Biochemist: A phenylalanine sits just behind the N-terminal methionine of our target, Mycolicibacterium ClpC1, the ATP-binding subunit of the Clp protease.

The target sequence is: MFERYTEEAKELIGHAQLEARHLGHNMLGPEHLLLGALRTDGPVAVVLTEAGLSHPRAVETLRHFCGAEVPPPEGHVPFSDAGRAALGDAMTIADERGDRHIGAEHILLAVTCAEVDLTARLLGEMNVDVAALRARLAATTL

The 83-residue minibinder starts as: SELERLKKELDKLAKKTYSLRYKYMKIASPEEIDEELVKYFLSLSNMAELIIEESDDPNDAKQIISELEKVKKKFKKKIKELQ

The predicted pose of the binder on its target:
Amino acid sequence: MFERYTEEAKELIGHAQLEARHLGHNMLGPEHLLLGALRTDGPVAVVLTEAGLSHPRAVETLRHFCGAEVPPPEGHVPFSDAGRAALGDAMTIADERGDRHIGAEHILLAVTCAEVDLTARLLGEMNVDVAALRARLAATTL
Amino acid sequence: SELERLKKELDKLAKKTYSLRYKYMKIASPEEIDEELVKYFLSLSNMAELIIEESDDPNDAKQIISELEKVKKKFKKKIKELQ
């Protein structure tokens, strides 16, 4: 399982934990995986920024939607059901493509799949062409 | 079973390592923080949760236990160097 994840994907997931904590959120969801991707130095981060995403605007938009309720616990911030499902879906996407690795592109394809979740609302507020973004993510390899 | 034993070991090790990370983060200045080590630990912590909840393969747990032991040692070394 862990060995299939690329270094970029591992970095993304680690950053997502920090993003959830920084926002004061008690659970790690798909929106935090998106924020984590924006903090990496890899090709998926470039695809996201070229699609019009910026980390500061995304954070500001999420604070407007959700806000900070309470400080996170001192330990690990657990995945929400949606966050866990997104990582499961990333593995399924990789398997269906015949990819031996699970990359940031697979995670972001999973995160951008739904049309009615919080991440979709965020992308809409930022005027992202989601179909074009997903096409570029699907064309990304490694 | 071996799987359940390994998941218990993984859970205890992840919690212990988080406690060491917390201690490290309290005593180190921002300039002293090894950000790559912290990021790597957080990715391992996320993987530990996923394995405990969803994996049926004992080798997944063994792999993360091995990596967490290395990270735990590194945090202990960092703490000792700062004290």

How does it meet that ring?

Structural biologist: Its second and third helices gather around target Phe2. The second also runs past target Ile13, Gln17 and Phe79, while the first meets the target loop from Glu74 to His76. All structures here are modeled, so every effect on binding is a prediction, not a measurement.

Biochemist: Taking the best binder so far as the parent sequence, what does Tyr40Trp+Ser43Asp do?

Structural biologist: Predicted affinity falls sharply. In the second helix, Tyr40 originally rests on target Phe2, and Ser43 on target Lys10. The variant cannot be placed reliably on the target, so contacts cannot show which mutation is responsible. Neither is kept.

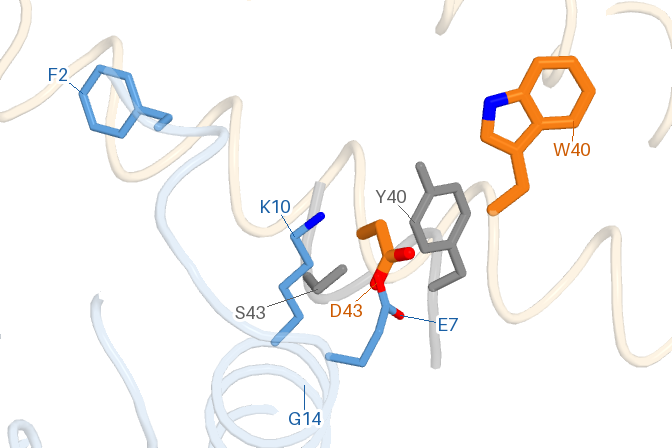
Tyr40Trp+Ser43Asp near target Phe2 and Lys10, with old side chains gray, new ones orange and target residues blue. These views use one predicted model apiece and draw its polar contacts as dashes; the discussion ignores those that don't recur across predictions.

Biochemist: And Met47Phe?

Structural biologist: It is predicted to strengthen binding greatly, and joins the parent sequence. Either side chain reaches from the second helix to target Phe2, Tyr5 and Ile13, but a rigid ring probably fills this partly aromatic patch better. Nearby, binder Leu50 gains contact with target Leu87.

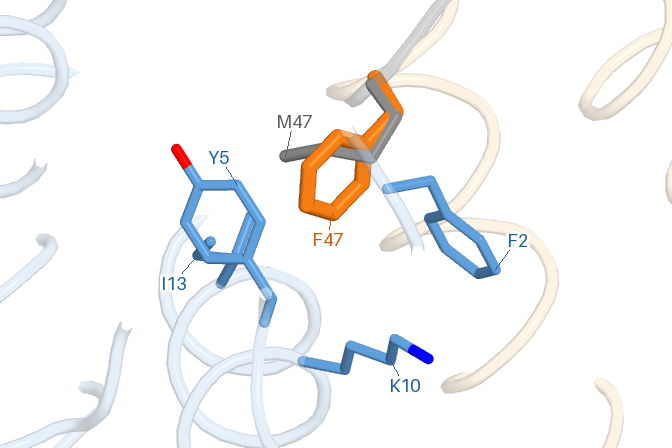
Met47Phe with target Phe2, Tyr5 and Ile13.

Biochemist: What about Leu50Glu, a turn further along?

Structural biologist: That is computed to be strongly unfavorable. Leucine lies against target Phe79, Arg84 and Leu87, whereas glutamate only grazes target Met1 and Leu87. A charge likely suits this greasy surface poorly, despite the arginine. Leucine stays.

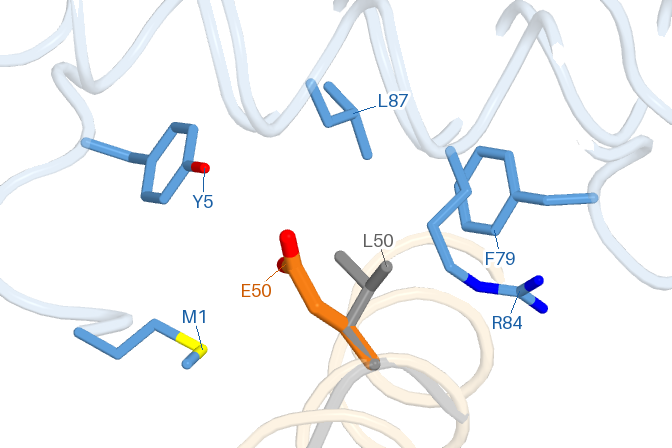
Leu50Glu with target Phe79, Arg84 and Leu87.

Biochemist: How does Glu54Leu fare?

Structural biologist: Predicted affinity decreases, so glutamate remains. Late in the second helix, it only brushes target Arg84, and leucine finds no lasting partner. Lost charge attraction may contribute, but so slight a contact explains little.

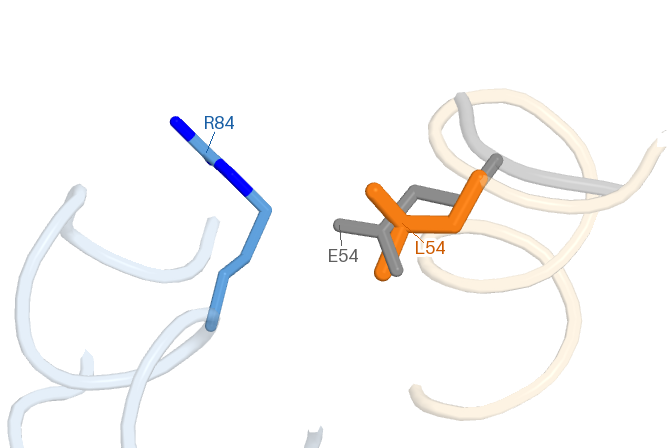
Glu54Leu with target Arg84.

Biochemist: And Asp60Leu, in the third helix?

Structural biologist: It is predicted to weaken binding greatly and is dropped. Aspartate hydrogen-bonds to the backbone of target Met1, though it lies near the like charge of target Glu3. Leucine cannot make that bond, a plausible cause, but the variant has no dependable modeled position.

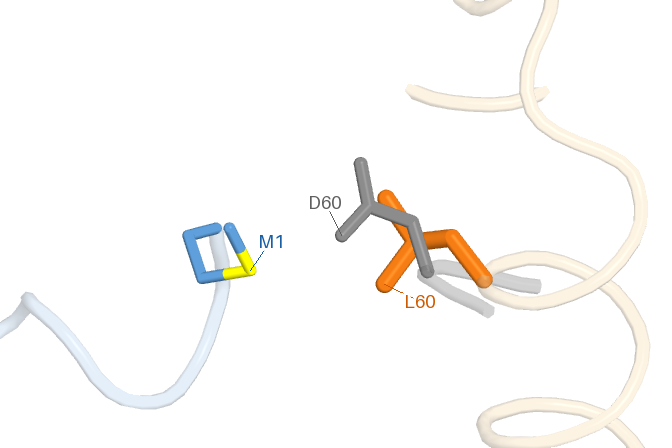
Asp60Leu with target Met1.

Biochemist: What does Tyr18Trp do in the first helix?

Structural biologist: Predicted affinity rises, and the mutation is carried forward. Tryptophan retains tyrosine's contacts with target Gly75 and His76 and also reaches target Arg21. Its broader ring may offer the arginine a surface to lie against.

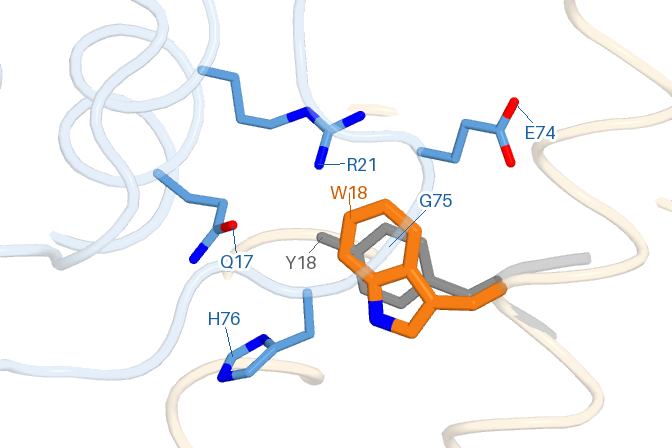
Tyr18Trp with target Arg21, Gly75 and His76.

Biochemist: Back in the second helix, what about Lys39Leu+Leu42Tyr?

Structural biologist: Predicted affinity increases, and both enter the parent sequence. Position 39 keeps target His15 and adds target Leu18. Position 42 keeps target Gly14, Gln17 and Leu18 and adds target Arg21. Fuller coverage of this target helix probably helps, though neither mutation can be credited alone.

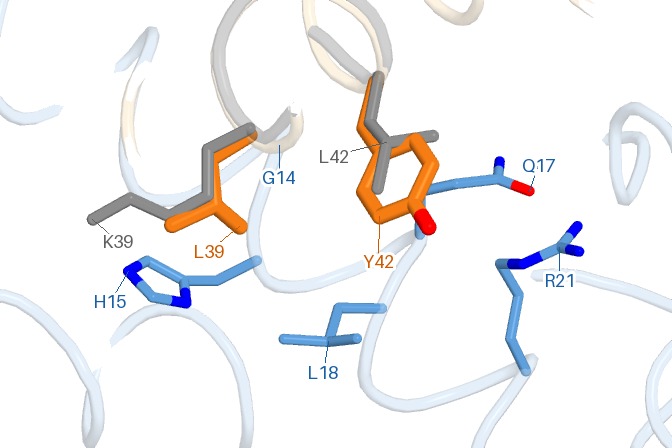
Lys39Leu+Leu42Tyr with target His15, Gln17, Leu18 and Arg21.

Biochemist: And Asn46Phe?

Structural biologist: It is computed to be unfavorable, so asparagine stays. In the middle of the interface, asparagine hydrogen-bonds to target Gln17 and the backbone of target Ile13. Phenylalanine preserves the packing against target Ile13 and Phe79 but loses both bonds, and its bulky ring may fit too awkwardly to compensate.

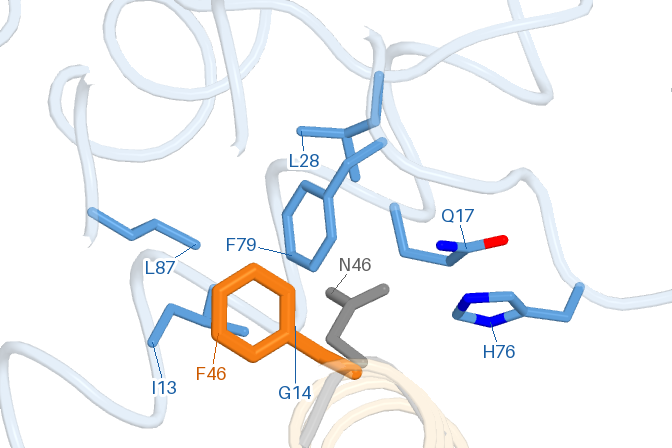
Asn46Phe with target Ile13, Gln17 and Phe79.

Biochemist: What happens with Leu39Gln+Tyr42Gln?

Structural biologist: Predicted affinity falls, and the parent sequence stands. Gln42 gains a hydrogen bond to the backbone of target Gly14, but both positions lose target Leu18, and position 42 also loses target Arg21. This stretch seems to prefer nonpolar and aromatic packing to an extra polar bond.

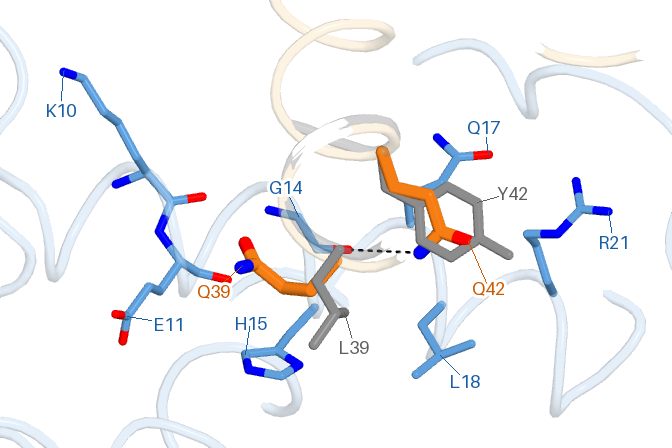
Leu39Gln+Tyr42Gln with target Gly14, His15, Leu18 and Arg21.

Biochemist: How about Trp18Gln+Glu54Met?

Structural biologist: Predicted affinity is about the same, and the pair is not adopted. Gln18 keeps only target Gly75, while Met54 touches target Arg84 without the salt bridge that glutamate now makes in the parent sequence. The contacts do not explain why these losses are tolerated.

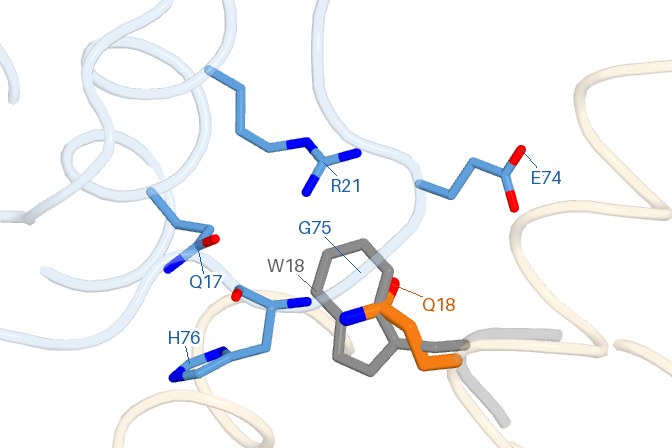
Trp18Gln with target Arg21, Gly75 and His76.

Biochemist: And Trp18Leu+Glu49Tyr?

Structural biologist: This variant is predicted to weaken binding and is set aside. Position 18 again keeps only target Gly75. From the second helix, Glu49 hydrogen-bonds to target His76 and the Phe79 backbone and forms a salt bridge with target Arg84, whereas tyrosine merely leans on His76. Losing that network is a likely cost, although no variant isolates it.

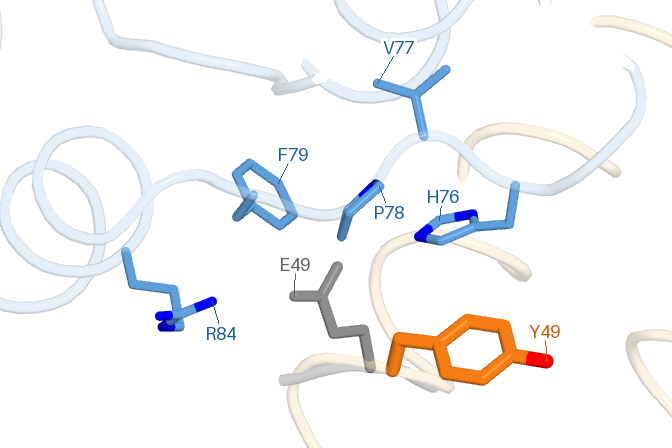
Glu49Tyr with target His76, Phe79 and Arg84.

Biochemist: What does Asn46Leu do?

Structural biologist: It is computed to be roughly neutral, so asparagine is retained. Leucine gives up both hydrogen bonds but nestles among target Ile13, Gln17, Leu28, His76 and Phe79. That wider packing may repay the loss in a way phenylalanine does not.

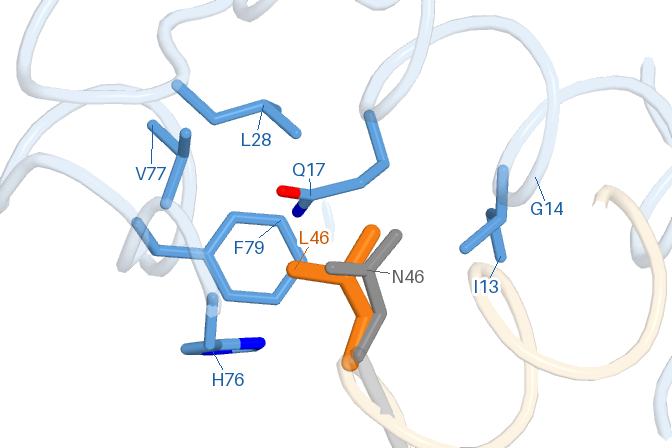
Asn46Leu with target Ile13, Gln17, Leu28 and Phe79.

Biochemist: And Gln63Met, in the third helix?

Structural biologist: Predicted affinity hardly moves, and glutamine stays. Methionine still touches target Phe2 but loses the packing and hydrogen bond with target Glu3, suggesting that those add little.

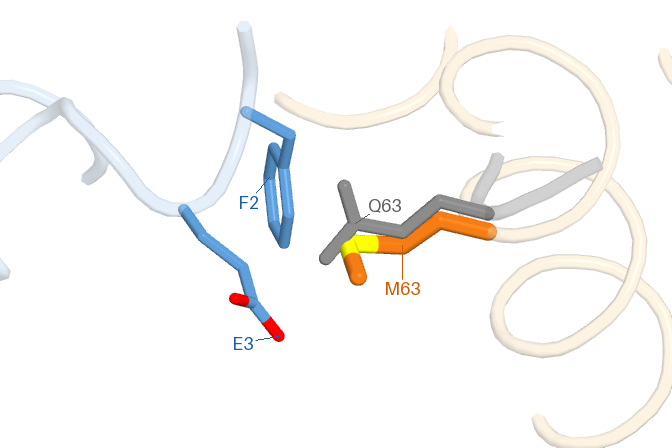
Gln63Met with target Phe2 and Glu3.

Biochemist: What about Gln63Glu+Ile64Met?

Structural biologist: Predicted binding is essentially unchanged, and neither is kept. Glu63 loses glutamine's contacts and puts a negative charge near target Glu3, while Met64 lies on target Phe2 as isoleucine does. This edge appears tolerant, though the two effects could offset each other.

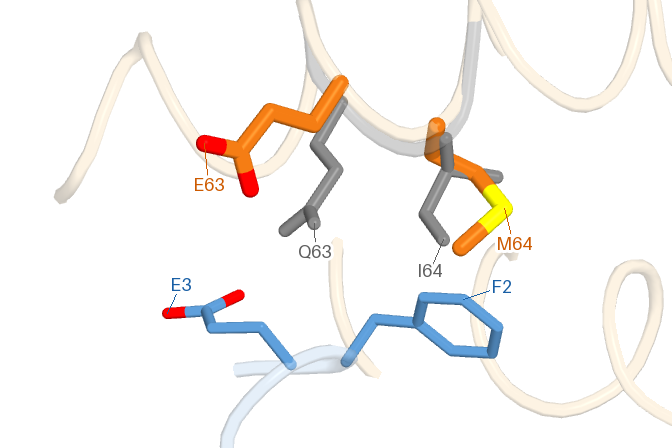
Gln63Glu+Ile64Met with target Phe2 and Glu3.

Biochemist: How does Arg21Lys fare in the binder's first helix?

Structural biologist: Predicted affinity holds about level, so arginine remains. Either side chain places a positive charge near the target's own Arg21, so any repulsion presumably persists.

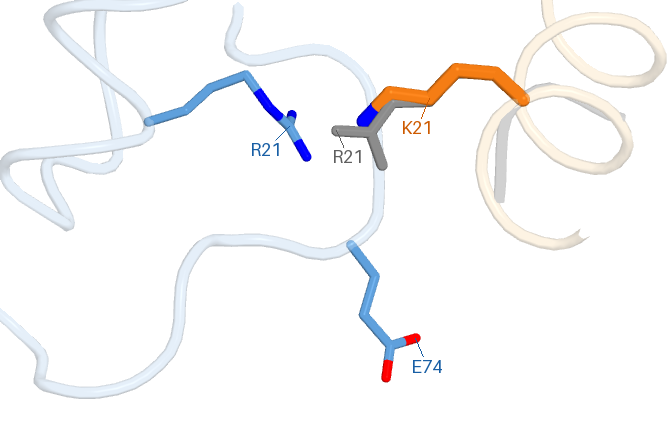
Binder Arg21Lys with target Arg21 and Glu74.

Biochemist: And Leu50Tyr?

Structural biologist: It is computed to make little difference and is not carried forward. Tyrosine keeps target Arg84 and Leu87, trades target Phe79 for Met1, and hydrogen-bonds to the backbone of target Gly88. Gains and losses seem to balance.

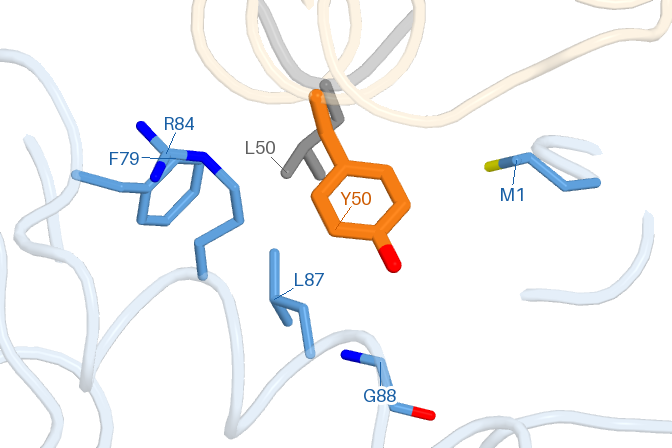
Leu50Tyr with target Met1, Arg84, Leu87 and Gly88.

Biochemist: What about Leu50Met?

Structural biologist: Predicted affinity is again similar, and leucine stays. Methionine keeps target Phe79 and Leu87, adds target Met1 and Tyr5, and lets go of Arg84. Set beside glutamate and tyrosine, it suggests that this site accepts several shapes if they are uncharged and largely hydrophobic.

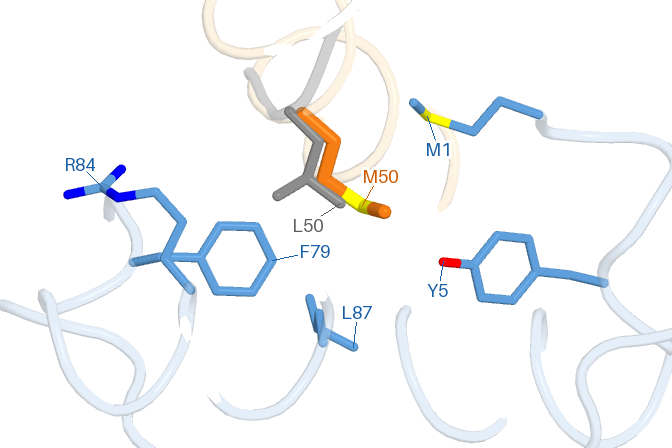
Leu50Met with target Met1, Tyr5, Phe79 and Leu87.

Biochemist: Which variant is best overall?

Structural biologist: The one carrying Tyr18Trp+Lys39Leu+Leu42Tyr+Met47Phe. It is predicted to bind far more strongly than the starting design, and its interface is modeled with confidence.

Its sequence is: SELERLKKELDKLAKKTWSLRYKYMKIASPEEIDEELVLYFYSLSNFAELIIEESDDPNDAKQIISELEKVKKKFKKKIKELQ

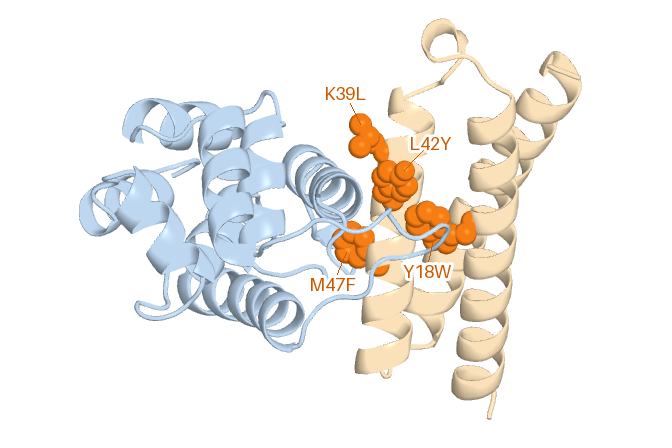
The final complex, with the target pale blue, the binder pale orange and the side chains that differ from the start as orange spheres.

Biochemist: So what does this target want from a binder?

Structural biologist: The predictions favor a hydrophobic center, with phenylalanine at binder position 47 against target Phe2, Tyr5 and Ile13, and leucine, methionine or tyrosine at 50. They favor leucine at 39 together with tyrosine at 42 over target Leu18. At binder position 18 they prefer tryptophan to tyrosine, although glutamine is tolerated alongside Glu54Met.

Around that center, they favor keeping the binder's acidic residues: Asp60 for the target's N-terminus, probably Glu49 for target His76, Phe79 and Arg84, and glutamate over leucine at 54. Position 46 takes asparagine or leucine, while 21, 63 and 64 accept the substitutions tried. They argue against glutamate at 50, leucine at 60, phenylalanine at 46 and paired glutamines at 39 and 42, and against the combinations Tyr40Trp+Ser43Asp and Trp18Leu+Glu49Tyr.